The target is a bacterial phospholipid-binding protein of the PBP family. The site addressed here consists mostly of loops, and the binder is a helical minibinder of 79 residues.

Target sequence: MLGATANALELRSAAFAGQAAIPGVYTCTGENISPPLSWTGVPATAESLVLTLTDPDAPAGTWVHWLLYNLPPRLPGLPEKLTKLPPDSGSGRNSWGVTGYGGPCPPSGTHRYIFRLFALDRRLDFSRPPGAEQLRRAMRGHILDRAELLGRYRK

Starting binder: MTYEELKKLVIKNLGLDPEKANKGPDEMNEKFKKKTGITFQDLLKASEKGIPIEDPQKALTELQKLFAELFDKEQKENQ

Modelled complex:
């Protein structure tokens, strides 16, 4: 067991397994609080982390539920019900046009909800909360590794 | 995002007829104000400029619920 090589970036939640249902407390039908998240394998050269939550199954295209950027690279995770951002980190505008966590809220059917964690080789600089496209463009060419955690939800 | 842009996105995302559905988003905004004390425009402006509002998580939750209600209403009317 000893002498294992460094692992790739992995993203998990204590509240649900990958591909499993997201508990109602983290959705618009419950308290709508953010789930607990944890990760391992952040590259030693990482300068910041980005966390996103998206729903690719929305009719108008991918719907953005949560954007966090400039998370500390040594931060091992986020608590459930994140209300105070880590120091010097930021929140971007979701598809409702506001910052903050908007939980799963499919009007019908089962949708996929994809948490993604990106390790970046730099910190990002925005004068105002970025939208998803601004964030994506700023990240281009700076991603060292990424990981996904997929949950599902139907109302 | 401006309120007019949000209205267009709501109409498109829910598959609504733009000529018939233009009142749906405005009715949502009225319900939102009754439940939260602020309009969609107030919420969007505060978010863009970093101006604090009372209980921003509750406001977002109510907004999400109203989007889902409008979708359900319009799907039933289109059947």
């Amino acid at each position: 067991m000893l002498g294992a090589t460094a692992n790739a970036l992995e993203l998990r939640s204590a509240a649900f397994a990958g591909q499993a249902a997201i508990p109602g407390v983290y959705t618009c039908t419950g308290e709508n609080i953010s789930p607990p998240l944890s990760w391992t394998g952040v590259p030693a050269t990482a300068e910041s982390l980005v966390l996103t939550l998206t729903d690719p199954d929305a009719p108008a295209g991918t719907w953005v539920h949560w954007l966090l950027y400039n998370l500390p690279p040594r931060l091992p995770g986020l608590p459930e019900k994140l209300t105070k951002l880590p120091p010097d980190s930021g929140s971007g505008r979701n598809s409702w046009g506001v910052t903050g966590y908007g939980g799963p809220c499919p009007p019908s059917g089962t949708h996929r909800y994809i948490f993604r964690l990106f390790a970046l080789d730099r910190r990002l600089d925005f004068s105002r909360p970025p939208g998803a496209e601004q964030l994506r463009r700023a990240m281009r060419g700076h991603i060292l590794d990424r990981a996904e955690l997929l949950g599902r939800y139907r109302k | 995002m401006t309120y007019e842009e949000l209205k267009k996105l709501v109409i498109k995302n829910l598959g609504l007829d733009p000529e018939k559905a233009n009142k749906g988003p405005d009715e949502m905004n009225e319900k939102f104000k009754k439940k939260t004390g602020i309009t969609f425009q107030d919420l969007l402006k505060a978010s863009e400029k970093g101006i604090p509002i009372e209980d921003p998580q509750k406001a977002l939750t109510e907004l999400q619920k109203l989007f889902a209600e409008l979708f359900d209403k319009e799907q039933k009317e289109n059947q």

The site includes the target's Trp63, on a strand, and a loop stretch running through Trp96, Val98 and Pro107, with Asn32 contributed by another loop. The binder meets it with helices 1, 3 and 4. All structures and binding changes here are computed by a model, not measured.

Each step makes one substitution in the template, meaning the best design so far, beginning with the starting binder.

## Step 1: Gln57Glu

Problem: Binder Gln57, on helix 4, hydrogen-bonds to the backbone of target Asn32 and Tyr101. How would Gln57Glu change the interaction?

Solution: It is predicted to weaken it greatly, and the variant has no reliable binding pose. Glutamate has nearly the same shape but is charged and lacks the amide's hydrogen-bond donor, so it probably cannot keep both backbone bonds.

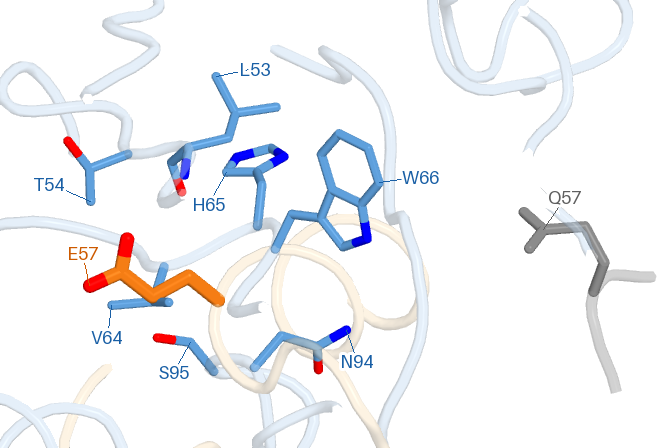
Gln57Glu overlaid on the template's pose, with the old side chain gray, the new one orange, and target residues including His65, Trp66 and Asn94 blue. These views use one predicted model apiece and draw its polar contacts as dashes; the text follows the consensus of the predictions, so the two can differ.

## Step 2: Phe67Asn

Problem: Binder Phe67, on helix 4, rests against target Trp63 and Trp96. Where does the Phe67Asn variant land relative to the template?

Solution: Far below it in predicted binding. The model cannot place it with confidence. A small polar amide is probably a poor replacement for a ring that covers two tryptophans.

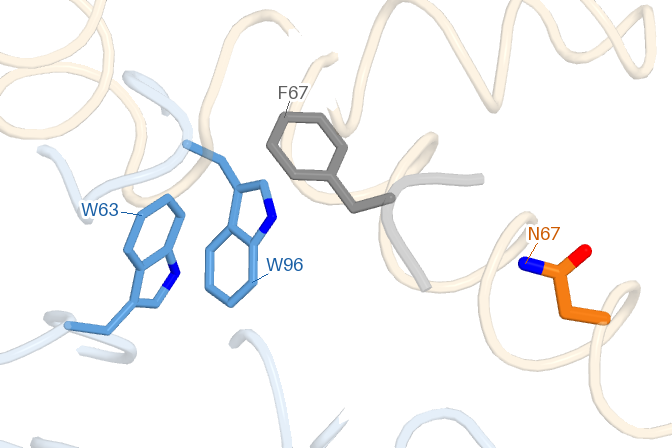
Phe67Asn overlaid on the template's pose, beside target Trp63 and Trp96.

## Step 3: Lys65Trp

Problem: Binder Lys65, on helix 4, only grazes target Cys28 and Cys105. Compare the Lys65Trp variant with the template: which is expected to bind more tightly?

Solution: The template, by a wide margin. No dependable pose emerges for the variant. The rigid indole may not fit where a flexible lysine does, though such light contacts do not explain so large a loss.

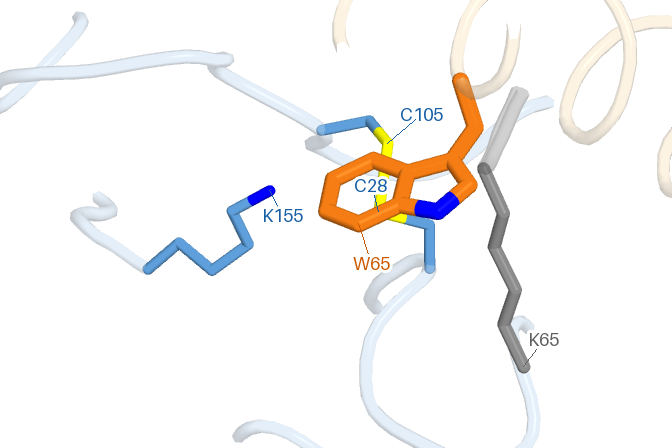
Lys65Trp overlaid on the template's pose, with target Cys28, Cys105 and Lys155.

## Step 4: Ser47Leu

Problem: Binder Ser47, on helix 3, hydrogen-bonds to the backbone of target Gly97 and Thr99 and lies against Val98. What would Ser47Leu do to the interaction?

Solution: It would weaken it, according to the model, which leaves the pose uncertain. Leucine removes the hydroxyl and adds bulk, both plausibly unwelcome so close to the target's backbone.

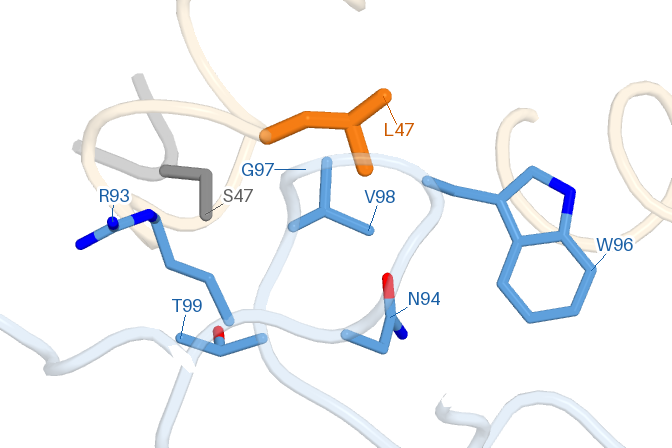
Ser47Leu overlaid on the template's pose, near target Gly97, Val98 and Thr99.

## Step 5: Ala68Val

Problem: Binder Ala68, on helix 4, makes only faint contact with target Cys105, Pro107 and Lys155. Where does Ala68Val rank against the template?

Solution: Far above it in predicted binding. Valine sits against target Pro107, and its two extra methyl groups likely fill a gap beside that nonpolar ring. Ala68Val is carried forward.

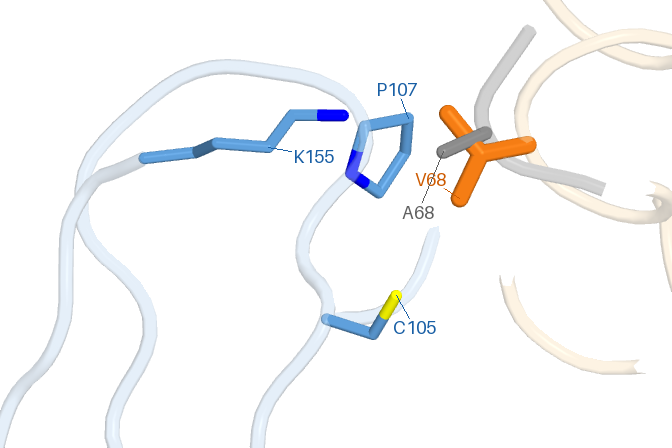
Ala68Val with target Cys105, Pro107 and Lys155.

## Step 6: Gln64Met

Problem: Binder Gln64, on helix 4, hydrogen-bonds to target Asn32 and the Gly103 backbone while contacting Trp96, Gly102 and Cys105. Which is predicted to bind more tightly, the Gln64Met variant or the template?

Solution: The template, by far. The variant cannot be placed reliably. Methionine has similar reach but no amide, which suggests that filling this space is not enough without the hydrogen bonds.

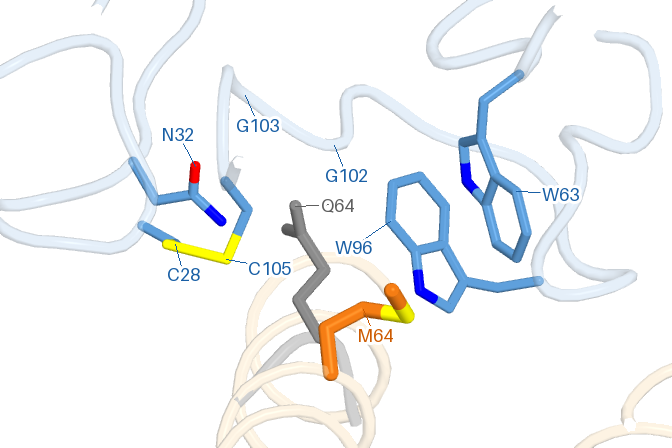
Gln64Met overlaid on the template's pose, near target Asn32, Trp96 and Gly103.

## Step 7: Leu14Phe

Problem: Binder Leu14, on helix 1, brushes target Ala60 and Trp63. How would Leu14Phe affect the interaction?

Solution: It is predicted to weaken it. Phenylalanine lies against target Pro107 instead. The change of partner suggests that the larger ring is accommodated only by shifting the binder to a less favorable position.

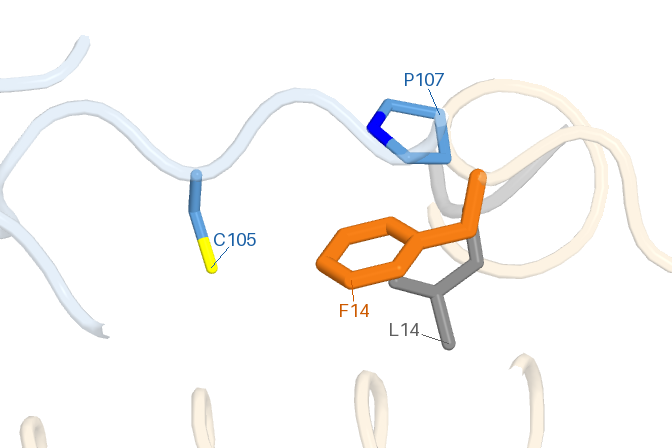
Leu14Phe with target Cys105 and Pro107, the template overlaid on the variant's pose.

## Step 8: Leu14Val

Problem: Leu14Val shortens the same binder side chain, which lightly touches target Ala60 and Trp63. Where does this variant land relative to the template?

Solution: Below it in modelled binding. Valine keeps no consistent contact with the target, perhaps because it branches closer to the backbone and lacks leucine's reach.

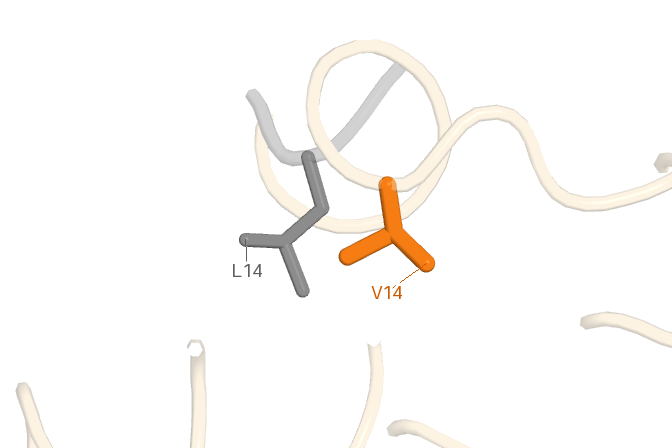
Leu14Val, with the template overlaid on the variant's pose and no target residue near enough to draw.

## Step 9: Phe40Tyr

Problem: Binder Phe40, on helix 3, just reaches target Trp96. Compare the Phe40Tyr variant with the template: which is expected to bind more tightly?

Solution: The variant. Tyrosine hydrogen-bonds to the backbone of target Trp96, and binder Ser47 gains packing against target Thr99. The likely benefit is a hydroxyl that finds a polar partner while the ring is preserved. Phe40Tyr joins Ala68Val in the template.

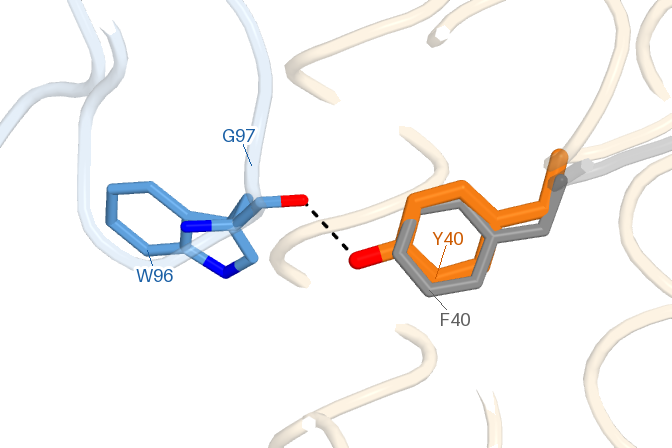
Phe40Tyr with target Trp96 and Gly97.

## Step 10: Gly15Val

Problem: Binder Gly15, in the loop after helix 1, has marginal contact with target Ala60. How would Gly15Val change the interaction?

Solution: It would weaken it sharply in the model. Valine finds no stable partner. Binder Asn13 and Leu14 leave target Trp63, and Asn13 loses its hydrogen bond to the target's Ser95 backbone. Binder Tyr3 and Leu6 meet Trp63 instead, with Tyr3 also making a backbone hydrogen bond to target Ala60. Glycine may permit a turn that valine resists, so that helix 1 is displaced.

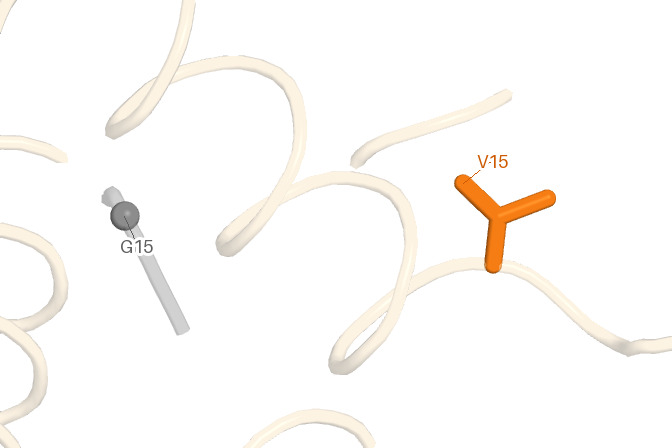
Gly15Val, with the template overlaid on the variant's pose and no target residue within drawing range.

## Step 11: Gln64Lys

Problem: Binder Gln64 still bridges target Asn32 and the Gly103 backbone, alongside Trp96, Gly102 and Cys105. Where does Gln64Lys stand relative to the template?

Solution: Far below it in predicted binding, with no trustworthy pose. Lysine can donate hydrogen bonds but cannot accept them, and its charge is probably costly in this closely packed spot.

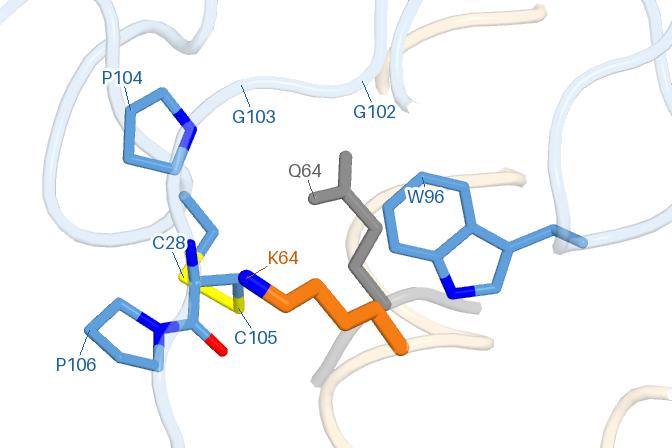
Gln64Lys overlaid on the template's pose, near target Trp96, Gly102, Gly103 and Cys105.

## Step 12: Ser47Trp

Problem: Binder Ser47 now contacts target Val98 and Thr99 and hydrogen-bonds to the Thr99 backbone. Between the Ser47Trp variant and the template, which is the tighter predicted binder?

Solution: The template, by a large margin. Tryptophan keeps those contacts and adds a hydrogen bond to Thr99. Elsewhere, however, binder Asn13 loses its bond to target Ser95, and binder Leu60 comes away from target Val98. The bulky ring seems to gain locally at the expense of the overall fit.

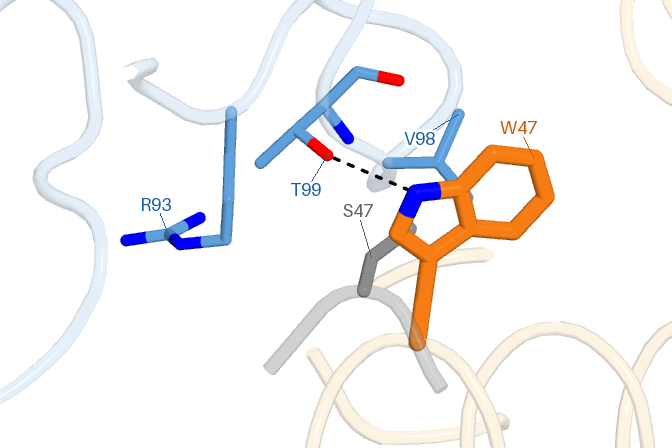
Ser47Trp with target Arg93, Val98 and Thr99.

## Step 13: Leu44Ala

Problem: Binder Leu44, on helix 3, lies against target Gly97 and Val98. What would Leu44Ala do to the interaction?

Solution: It is predicted to strengthen it. Alanine only skims those two residues, so its contacts do not explain the gain. One possibility is that a smaller side chain lets helix 3 settle more comfortably against the loop. Leu44Ala enters the template.

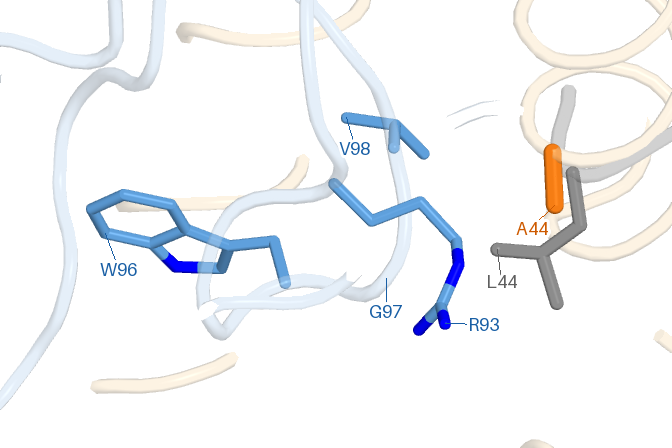
Leu44Ala with target Arg93, Trp96, Gly97 and Val98.

## Step 14: Phe67Ile

Problem: Binder Phe67 spans target Trp63 and Trp96, and Phe67Ile swaps its ring for a branched hydrocarbon. Where does the variant land relative to the template?

Solution: Far below it in computed binding. Isoleucine only grazes Trp96. The binder loses the Asn13 bond to target Ser95, the Leu14 contact with target Trp63 and the Glu48 salt bridge to target Arg128, although its Met1, Leu9 and Lys12 pick up contacts. Together with Phe67Asn, this suggests that the position needs a broad ring as well as nonpolar character.

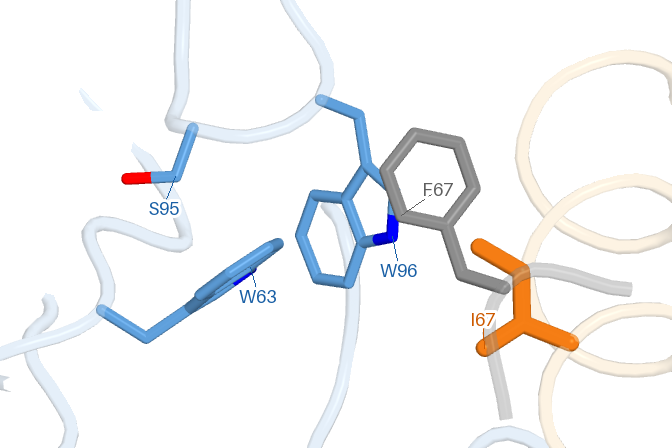
Phe67Ile with target Trp63, Ser95 and Trp96.

## Step 15: Gln64Asn

Problem: Binder Gln64 bonds to target Asn32 and Gly103 and touches Trp96 and Gly102. Gln64Asn shortens it by one carbon. Which is expected to bind more tightly, variant or template?

Solution: The template. Asparagine keeps the Gly103 backbone bond and contacts target Trp96 and Cys105, but misses Asn32. Binder Gln57 also loses both its bonds to the target's backbone, while binder Leu60 gains contact with target Tyr101. The amide apparently needs glutamine's length to reach both partners.

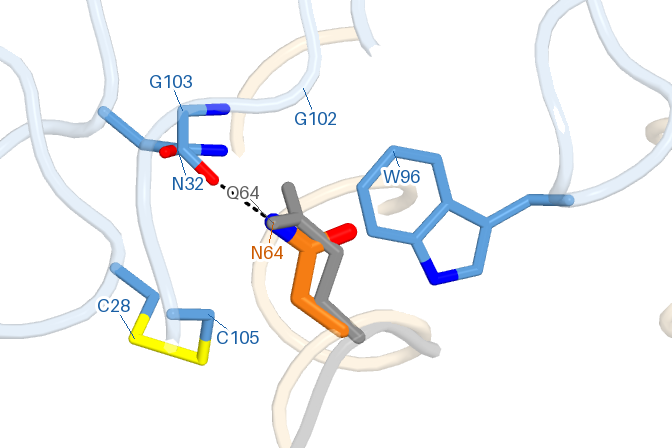
Gln64Asn with target residues including Asn32, Trp96, Gly103 and Cys105.

## Step 16: Leu14Ile

Problem: In the current template, binder Leu14 rests against target Trp63. How would Leu14Ile alter the interaction?

Solution: It is predicted to weaken it greatly. Isoleucine holds no lasting contact with the target. The two side chains are isomers, so shape is the likely cause: like valine, isoleucine branches next to the backbone.

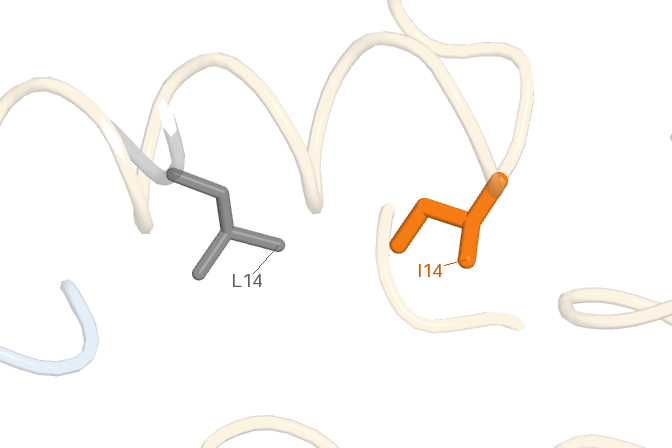
Leu14Ile, with the template overlaid on the variant's pose and no target residue close enough to show.

## Step 17: Ser47Ala

Problem: Binder Ser47 touches target Val98 and Thr99 and bonds to the Thr99 backbone. Where does Ser47Ala rank against the template?

Solution: Below it in predicted binding. Alanine preserves the packing but loses the hydrogen bond. Taken with leucine and tryptophan, this suggests that serine suits the position by being both small and able to hydrogen-bond.

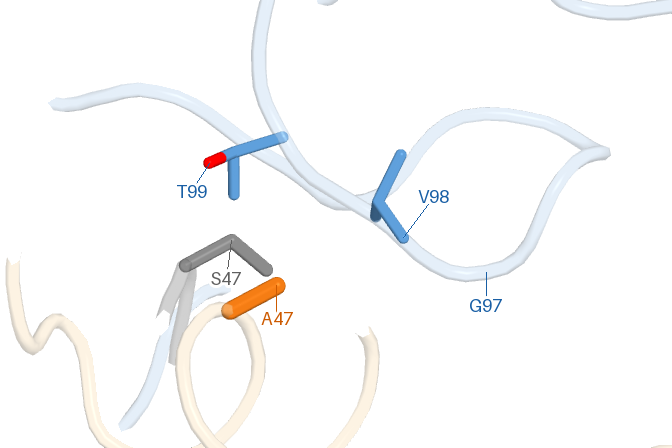
Ser47Ala with target Gly97, Val98 and Thr99.

## The best design and what the target favors

The best design carries Phe40Tyr, Leu44Ala and Ala68Val. Its predicted binding is far better than that of the starting binder, and its interface is modelled with confidence.

Final binder: MTYEELKKLVIKNLGLDPEKANKGPDEMNEKFKKKTGITYQDLAKASEKGIPIEDPQKALTELQKLFVELFDKEQKENQ

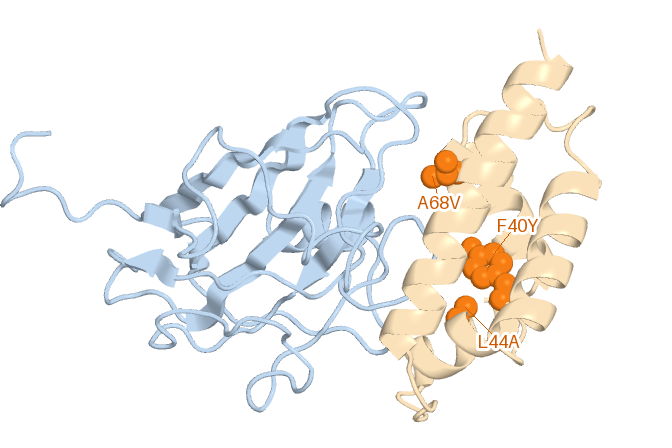
The whole final complex, with the target pale blue, the binder pale orange, and the side chains that differ from the start as orange spheres.

The predictions favor a binder whose helix 4 carries much of the interface. It offers an aromatic ring at position 67 for target Trp63 and Trp96, a valine at 68 for target Pro107, and glutamines at 57 and 64 for hydrogen bonds around target Asn32, Tyr101 and Gly103. Binder Leu60, Thr61, Leu63 and Phe71 complete this face, though no step tests them.

On the binder's helix 3, the predictions favor a close fit to the target loop from Trp96 to Thr99: tyrosine at 40 and serine at 47 to bond with its backbone, and a small alanine at 44. At the end of helix 1, they favor Leu14, which joins Asn13 against target Trp63, followed by a flexible Gly15.

The modelled results argue against charging or otherwise replacing the two glutamines, removing the ring at binder position 67, adding bulk at 47 or 65, and branching next to the backbone at 14 or 15. In these predictions, a new contact tends to help only when the rest of the interface stays in place.